Editing a minibinder against a DUF3644 domain-containing protein

The target is a DUF3644 domain-containing protein from Gammaproteobacteria.

Target sequence: MKSRSRSMLDKSISAMLSAIEIYNKPDFKYREESFSILCINAWELLFKSKVLSLSSNKIASLYAMEYRTLKNGTKSKLARPRRNRAENPMSISMFEAIRIITEEFGSEIEKAIIDNVTALTEIRDNSIHFINDDIMLSIKIQELGSASLQNYANLVKSWHGDILAKYN

Starting binder sequence: MEKSLEELEFEINSLKFQYSKEVKKVIENNDDDDDDDALEKIKDLLKELFRLVASAFIKYIRSQQQ

Folding the sequences together gives this model.
């Protein structure tokens, strides 16, 4: 039975393979936007997989937590997941996952990796609002995408080589 | 015959070097006619670079499944 971290890593890898497949489809409109969405999804799952690995596979580590303010004005010691308007638990953001990895567990993530992922997120978030189909945008996305894929492969090897080698 | 990961890495690094040279041409050149040619060449290099990086990634993942 795979660990939760390994299962999430497998999903992350599948998302990145899907991003590659979408980008390489002939005559596909909006390939850059679709790639950005899938690529960022793969990154988010990779970071969350690492949080699980560092947290002994506790699924609770992936949820945004809050402490209730009790009637006496103090905070409860019991953390609970924040919930959205549909009453579903809110998961941590990708950038909160990065903060946990680096600040709470002391694991390194190169600044160039964080900058690249940040730039891709900005493109995804703004691509619907940009009516801009010039060659410069295509070049920028392709540069960011190639670097992202290379960074992703290197980080998978560095972080999860032991998990892929089947030591449980 | 399929290229090894080492051969792919060599080609990727060669393309990165060519890409950086073409980018320097754009930065250092104020002639718009040359910029259009350099930008098209940059686009072609990045397309090929992405293809090679994707191939290397897929090959690495497949090697981890054996």
């Amino acid at each position: 039975m795979k660990s939760r971290s390994r299962s999430m890593l497998d999903k992350s890898i599948s998302a990145m393979l899907s991003a590659i497949e979408i980008y390489n489809k002939p005559d596909f409109k909006y390939r850059e936007e679709s790639f950005s969405i899938l690529c960022i999804n793969a990154w988010e799952l990779l970071f969350k997989s690492k949080v699980l690995s560092l947290s002994s596979n506790k699924i609770a580590s992936l949820y945004a937590m809050e402490y209730r303010t009790l009637k006496n004005g103090t905070k409860s010691k019991l953390a609970r997941p924040r919930r959205n308007r549909a009453e579903n638990p809110m998961s941590i953001s990708m950038f909160e996952a990065i903060r946990i990895i680096t600040e709470e567990f002391g694991s390194e993530i190169e600044k160039a990796i964080i900058d690249n992922v940040t730039a891709l997120t900005e493109i995804r978030d703004n691509s619907i609002h940009f009516i801009n189909d010039d060659i410069m945008l295509s070049i920028k996305i392709q540069e960011l995408g190639s670097a992202s894929l290379q960074n992703y492969a290197n980080l998978v090897k560095s972080w999860h080589g032991d998990i892929l080698a089947k030591y449980n | 015959m399929e290229k090894s990961l080492e051969e792919l890495e060599f080609e990727i690094n060669s393309l990165k070097f060519q890409y950086s040279k073409e980018v320097k041409k754009v930065i250092e050149n104020n002639d718009d006619d040359d910029d259009d040619d350099a930008l098209e060449k940059i686009k072609d290099l990045l397309k090929e670079l992405f293809r090679l990086v994707a191939s290397a990634f897929i090959k690495y993942i497949r090697s981890q499944q054996q």

Every structure and every effect on binding described here is computed, not measured.

The first variant changes Leu39 to Ala, Leu46 to Gln and Phe57 to Leu, all in the binder's second helix. Leu39 touches target Met136 and Ile139, Leu46 touches target Ile139, Gln142 and Glu143, and Phe57 sits among target Met16, Leu17, Ile20, Leu149, Tyr152 and Ala153. The variant scores far below the starting design, which remains the running best. It cannot be placed reliably on the target. Losing so much nonpolar surface is a likely cause, though no single edit can be blamed.

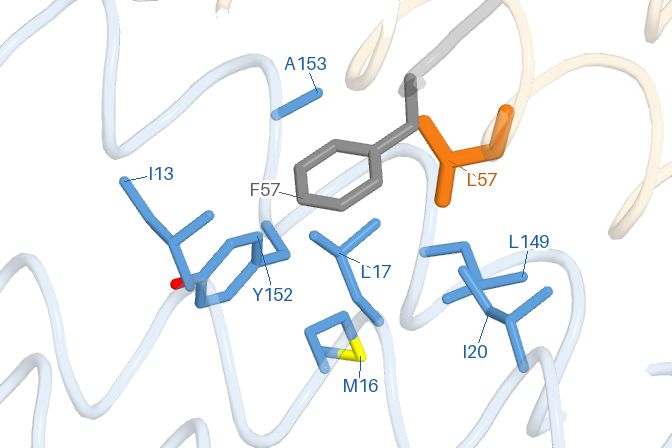
Phe57 to Leu, with the old side chain gray, the new one orange and target residues, including Met16, Ile20 and Tyr152, blue. Throughout, dashed lines are the polar contacts of just the one model drawn; the discussion ignores those that don't recur across predictions.

The next variant combines Asn30 to Asp in a loop with Leu46 to Ala and Lys59 to Tyr in the second helix. Only Leu46 has steady partners, target Ile139, Gln142 and Glu143. The modelled interaction gets weaker, and the binder's placement is uncertain. Lost leucine packing may contribute, but the edits cannot be separated.

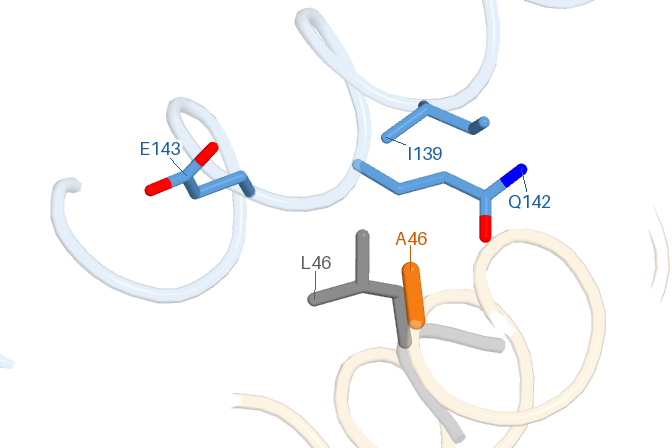
Leu46 to Ala beside target Ile139, Gln142 and Glu143.

Gln66 to Asp alters the binder's C-terminal residue, which has no lasting contact with the target. This scores below the running best. The aspartate finds no partner either, so the contacts do not explain the drop.

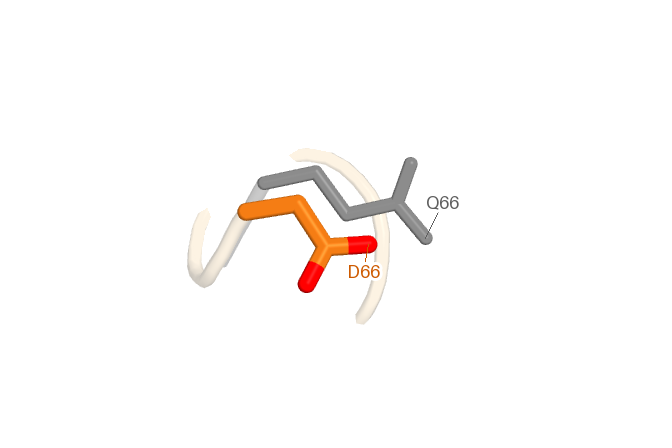
Gln66 to Asp, with no target residue close enough to draw.

Leu46 to Val shortens the side chain lying against target Ile139, Gln142 and Glu143. The modelled interaction is about unchanged, and the edit is not kept. Valine reaches the same partners, while binder Tyr60 gains contact with target Ala153. The full length of leucine appears unnecessary here.

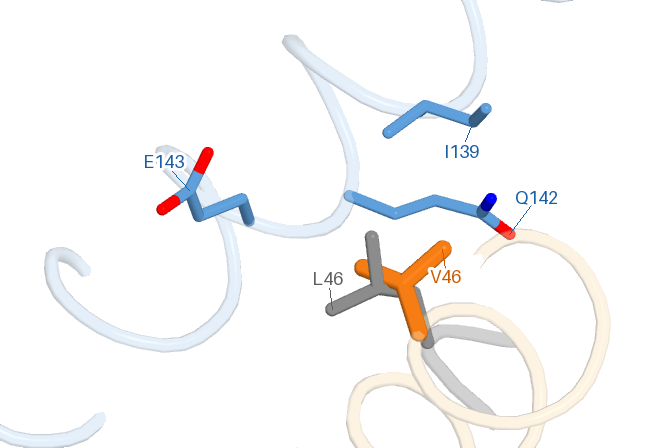
Leu46 to Val beside target Ile139, Gln142 and Glu143.

Leu39 to Val makes the same substitution where the binder meets target Met136 and Ile139. The variant scores below the running best. Valine holds no steady contact, and binder Leu46 loses target Ile139. In this setting, the shorter side chain probably fails to reach the nonpolar patch.

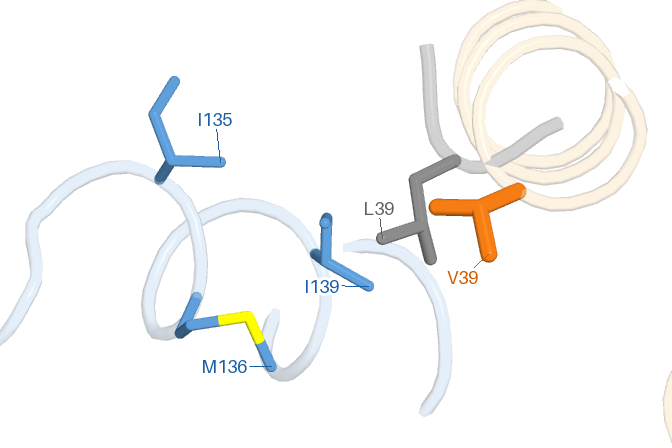
Leu39 to Val near target Ile135, Met136 and Ile139.

In the first helix, Lys16 to Arg replaces a residue that hydrogen-bonds to target Gln150. The modelled interaction gets much weaker, with no dependable bound arrangement. Both side chains are positive, so the trouble may lie in arginine's broader tip and different hydrogen-bond geometry.

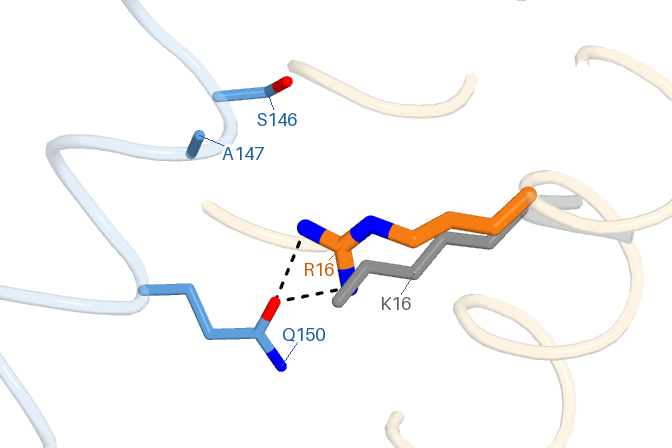
Lys16 to Arg near target Ser146, Ala147 and Gln150.

Val53 to Asp changes a second-helix residue resting against target Leu149 and Gln150. It scores far below the running best, and the binder's position is unresolved. A buried carboxylate must give up its surrounding water, and a leucine neighbour offers no compensation, which probably accounts for the loss.

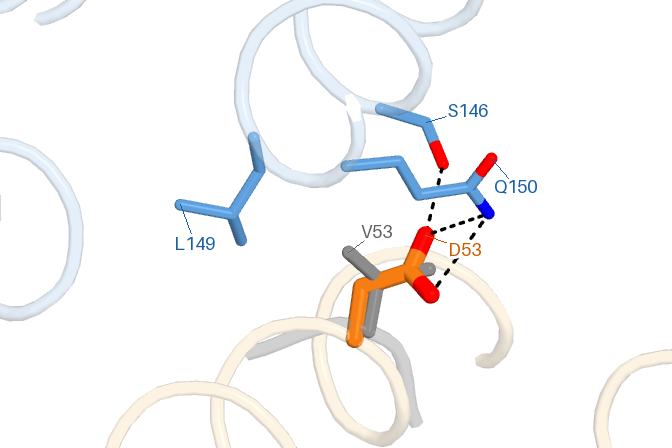
Val53 to Asp near target Ser146, Leu149 and Gln150.

Leu15 to Ala trims a first-helix residue with no steady target partner. The modelled interaction weakens. Alanine also stays clear of the target, but contacts shift elsewhere. Binder Leu5 and Ile12 gain target Lys157 and Gln150 respectively, while binder Tyr60 and Val53 lose those same partners, and binder Tyr19 loses its hydrogen bond to target Glu143. Leu15 may help set how the binder's helices sit together.

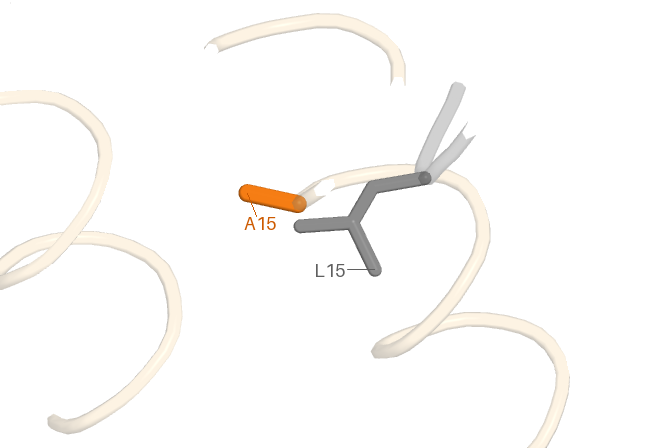
Leu15 to Ala, with no target residue near enough to show.

Lys43 to Tyr puts a ring on the second helix where lysine touches target Ile139. The variant scores about level with the running best and is not carried forward. Tyrosine spreads across target Ser138, Ile139 and Gln142, so wider contact alone need not improve predicted binding.

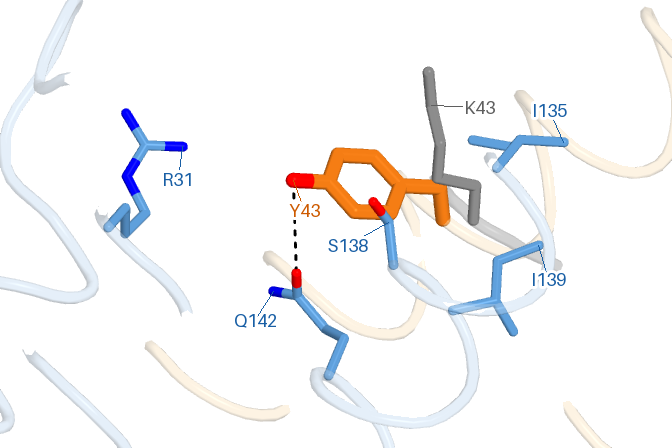
Lys43 to Tyr with target Arg31, Ile135, Ser138, Ile139 and Gln142.

Tyr19 to His, Leu39 to Phe and Leu46 to Met come together. Tyr19, in the first helix, lies against target Glu143 and hydrogen-bonds to it, while the leucines cover target Met136, Ile139, Gln142 and Glu143. The result is a much weaker modelled interaction, without a reliable placement. Histidine may fall short of the glutamate, or phenylalanine may crowd its patch, but neither is tested alone.

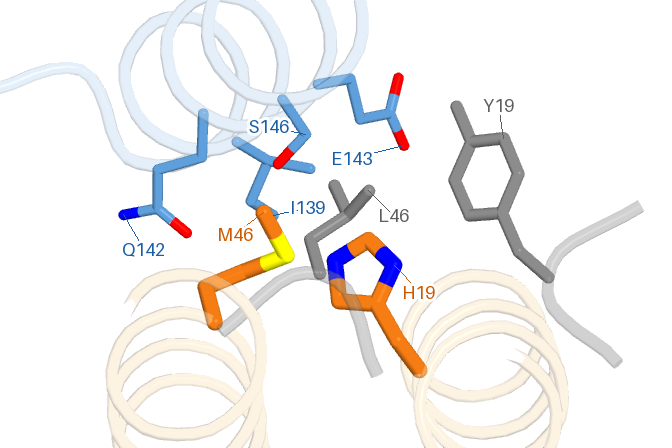
Leu46 to Met and Tyr19 to His near target Ile139, Gln142, Glu143 and Ser146.

Lys43 to Asn swaps the lysine against target Ile139 for a short, neutral amide. This scores above the running best and takes its place. Asn43 touches target Ile135 and Ile139 and hydrogen-bonds to target Ser138. Binder Leu5 gains target Ala153 and Lys157, and binder Glu9 gains a hydrogen bond to target Gln150. In exchange, binder Tyr19 loses its bond to target Glu143, and binder Leu49 and Val53 lose target Ser146 and Gln150 respectively. The benefit may come from the whole binder settling differently as much as from the local bond.

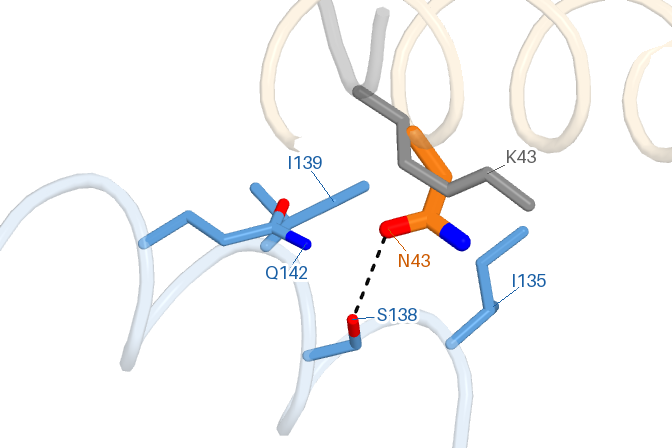
Lys43 to Asn beside target Ile135, Ser138, Ile139 and Gln142.

On this background come Lys16 to His, Asn43 to Ser and Gln66 to Glu. Lys16 bonds to target Gln150, Asn43 engages target Ile135, Ser138 and Ile139, and Gln66 grazes target Lys166. The variant scores far below the running best. His16 only brushes target Gln142 and Ser146, Ser43 hardly reaches target Ile135 and Ser138, and Glu66 has no steady partner. Binder Glu9 also loses its bond to target Gln150. Loosening both helices at once plausibly explains the result.

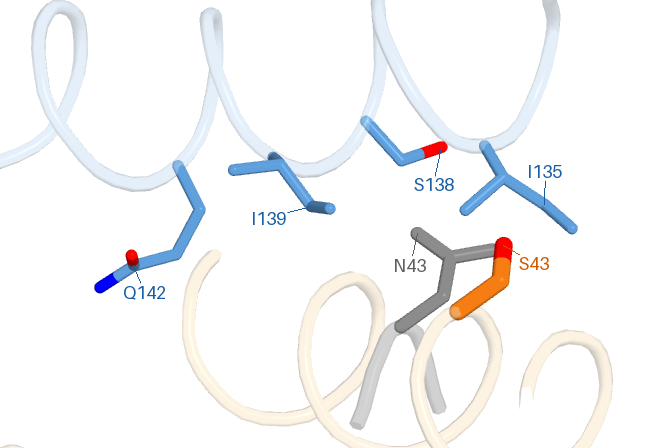
Asn43 to Ser near target Ile135, Ser138, Ile139 and Gln142.

Lys47 to Val edits a second-helix residue in marginal contact with target Gln142. The modelled interaction gets weaker, even though valine now rests against that glutamine. The contacts do not explain this; valine's lower preference for helices is one possibility.

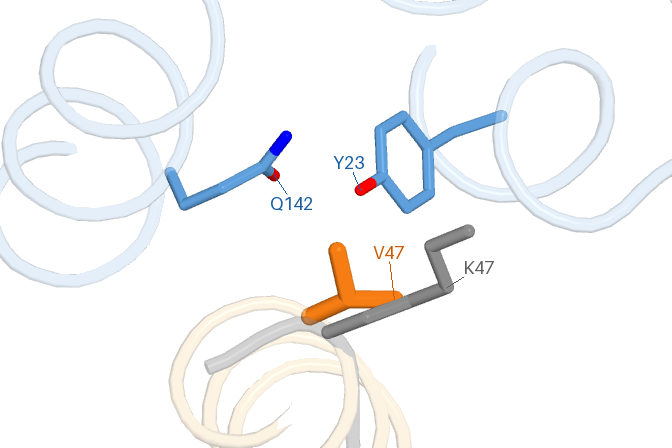
Lys47 to Val near target Tyr23 and Gln142.

Arg51 to Glu reverses a charge one turn further along, where arginine just brushes target Asn24. The modelled interaction gets stronger, and Glu51 joins Asn43 in the running best. Glutamate makes the same faint contact, and binder Asn43 loses its bond to target Ser138, so direct contacts offer no explanation. Longer-range attraction to the target's basic residues may be responsible.

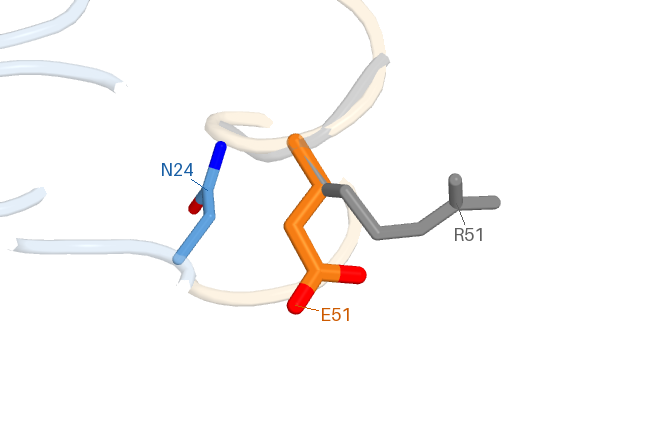
Arg51 to Glu near target Asn24.

Glu9 to Asn, Lys16 to Phe and Leu46 to Ala are then made together. In the first helix, Glu9 lies against target Gln150 and hydrogen-bonds to it and to target Asn154, while Lys16 also bonds to target Gln150. Leu46 touches target Ile139, Gln142 and Glu143. The variant scores above the running best, and all three edits are carried forward.

Asn9 keeps the hydrogen bonds without a charge, Phe16 lies over target Ser146 and Ala147, and Ala46 retains target Ile139 and Gln142. Binder Tyr19 regains its packing and bond with target Glu143, binder Asn43 bonds to target Ser138 again, and binder Lys47 no longer sits close to the like charge of target Arg31. Small target side chains plausibly leave room for a flat ring, but no edit can take the credit alone. Ala46 also appeared in a losing variant, which shows how little a combination says about each member.

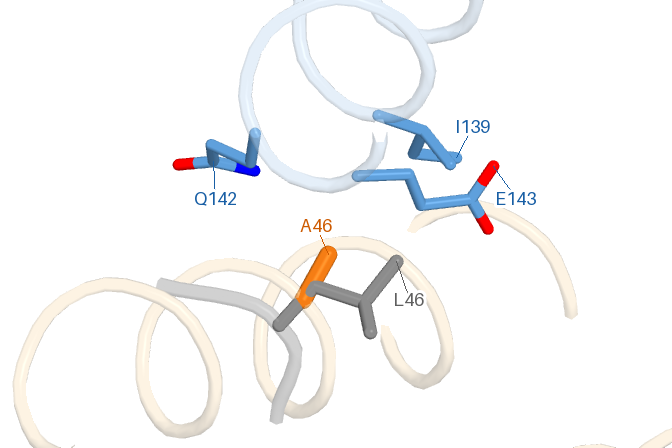
Leu46 to Ala with target Ile139, Gln142 and Glu143.

Phe16 to Tyr adds a hydroxyl to the ring covering target Ser146 and Ala147. This weakens the modelled interaction. Tyr16 merely grazes target Gln150, and binder Leu5 loses target Ala153, Asn154 and Lys157. Binder Phe50 gains a backbone hydrogen bond to target Ser146, and binder Val53 and Phe57 pick up target Gln150 and Leu17 respectively. The hydroxyl may fit poorly, displacing the first helix at a cost these gains cannot offset.

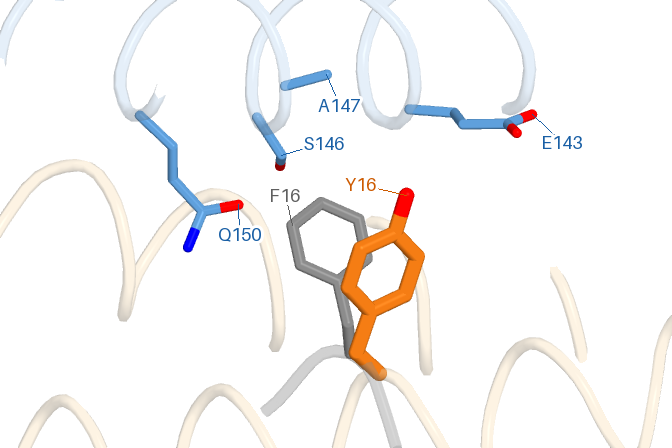
Phe16 to Tyr near target Glu143, Ser146, Ala147 and Gln150.

Another variant joins Ile12 to Val, Leu39 to Val and Ala54 to Thr. Ile12, in the first helix, touches target Gln150; in the second, Leu39 now touches target Ile135 and Met136, and Ala54 touches target Ile20. The modelled interaction holds about steady, and the edits are not kept. Each new residue retains those partners, and Thr54 adds target Leu149. Binder Phe50 loses that leucine, and binder Asn43 loses its bond to target Ser138, so gains and losses may cancel. Val39 reaches the target this time, suggesting that its fit depends on the surrounding design.

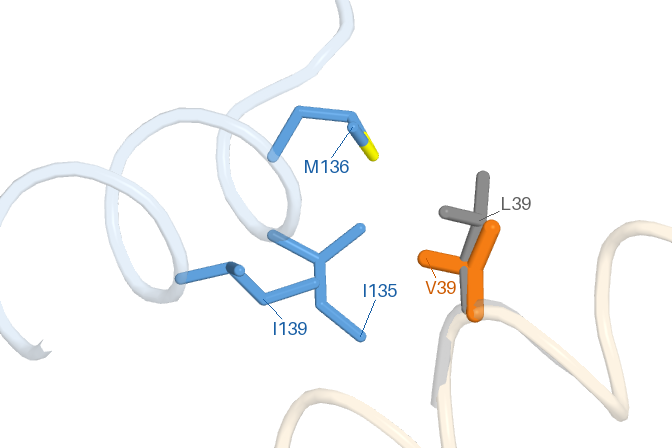
Leu39 to Val with target Ile135, Met136 and Ile139.

Asn9 to Tyr replaces the amide that hydrogen-bonds to target Gln150 and Asn154. The variant scores below the running best. Tyrosine leans on both residues but bonds to neither, suggesting that these target amides are better served by a polar partner than by a ring's bulk.

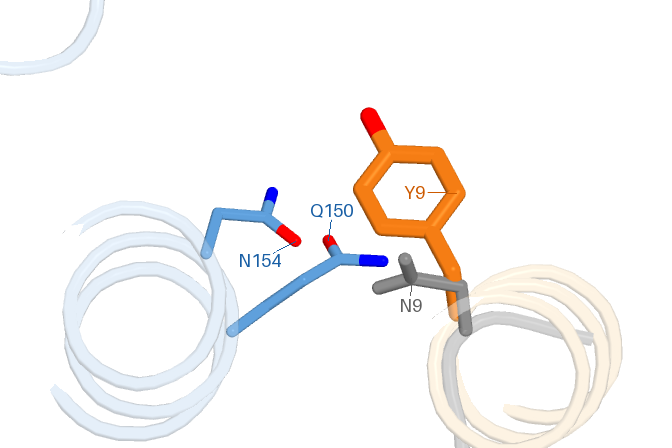
Asn9 to Tyr beside target Gln150 and Asn154.

The best design overall carries Glu9 to Asn, Lys16 to Phe, Lys43 to Asn, Leu46 to Ala and Arg51 to Glu. It scores far above the starting design, and its interface is predicted with confidence.

Final binder sequence: MEKSLEELNFEINSLFFQYSKEVKKVIENNDDDDDDDALEKINDLAKELFELVASAFIKYIRSQQQ

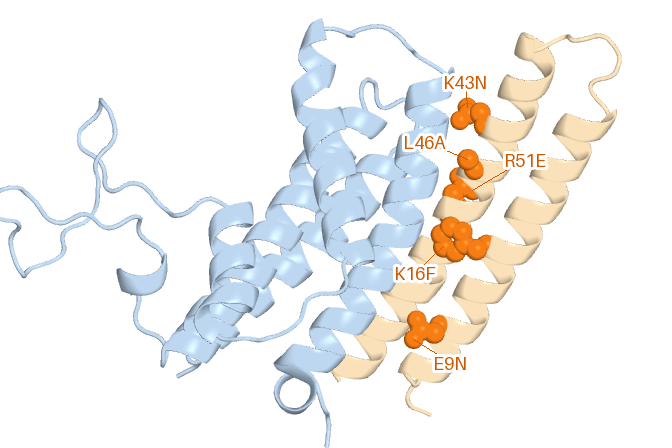
The whole final complex, with the target pale blue, the binder pale orange and side chains that differ from the start as orange spheres.

Against this target, the predictions favor a nonpolar core on the binder's second helix. Binder Phe50 meets target Tyr23, Phe35, Gly145 and Leu149, and binder Phe57 meets target Met16, Ile20, Leu149, Tyr152 and Ala153, with binder Val53, Ala54 and Ile58 alongside. The case for the two rings rests mainly on contacts, since neither is edited alone. Earlier in that helix, the favored binder has Leu39 against target Ile135 and Met136, and a compact amide at position 43 near target Ser138 and Gln142. Binder position 46 can be small and nonpolar, and position 51 does better with glutamate than arginine.

On the first helix, the predictions favor hydrogen-bonding side chains around a nonpolar ring. Binder Asn9 serves target Gln150 and Asn154, binder Asn13 also bonds to target Gln150, binder Tyr19 pairs with target Glu143, and binder Phe16 covers target Ser146 and Ala147. The binder edits they most strongly disfavor on their own are aspartate at position 53 and arginine at 16. They also argue against tyrosine at 9 or 16, valine at 47, and, despite the lack of steady target contact there, alanine at 15 and aspartate at 66.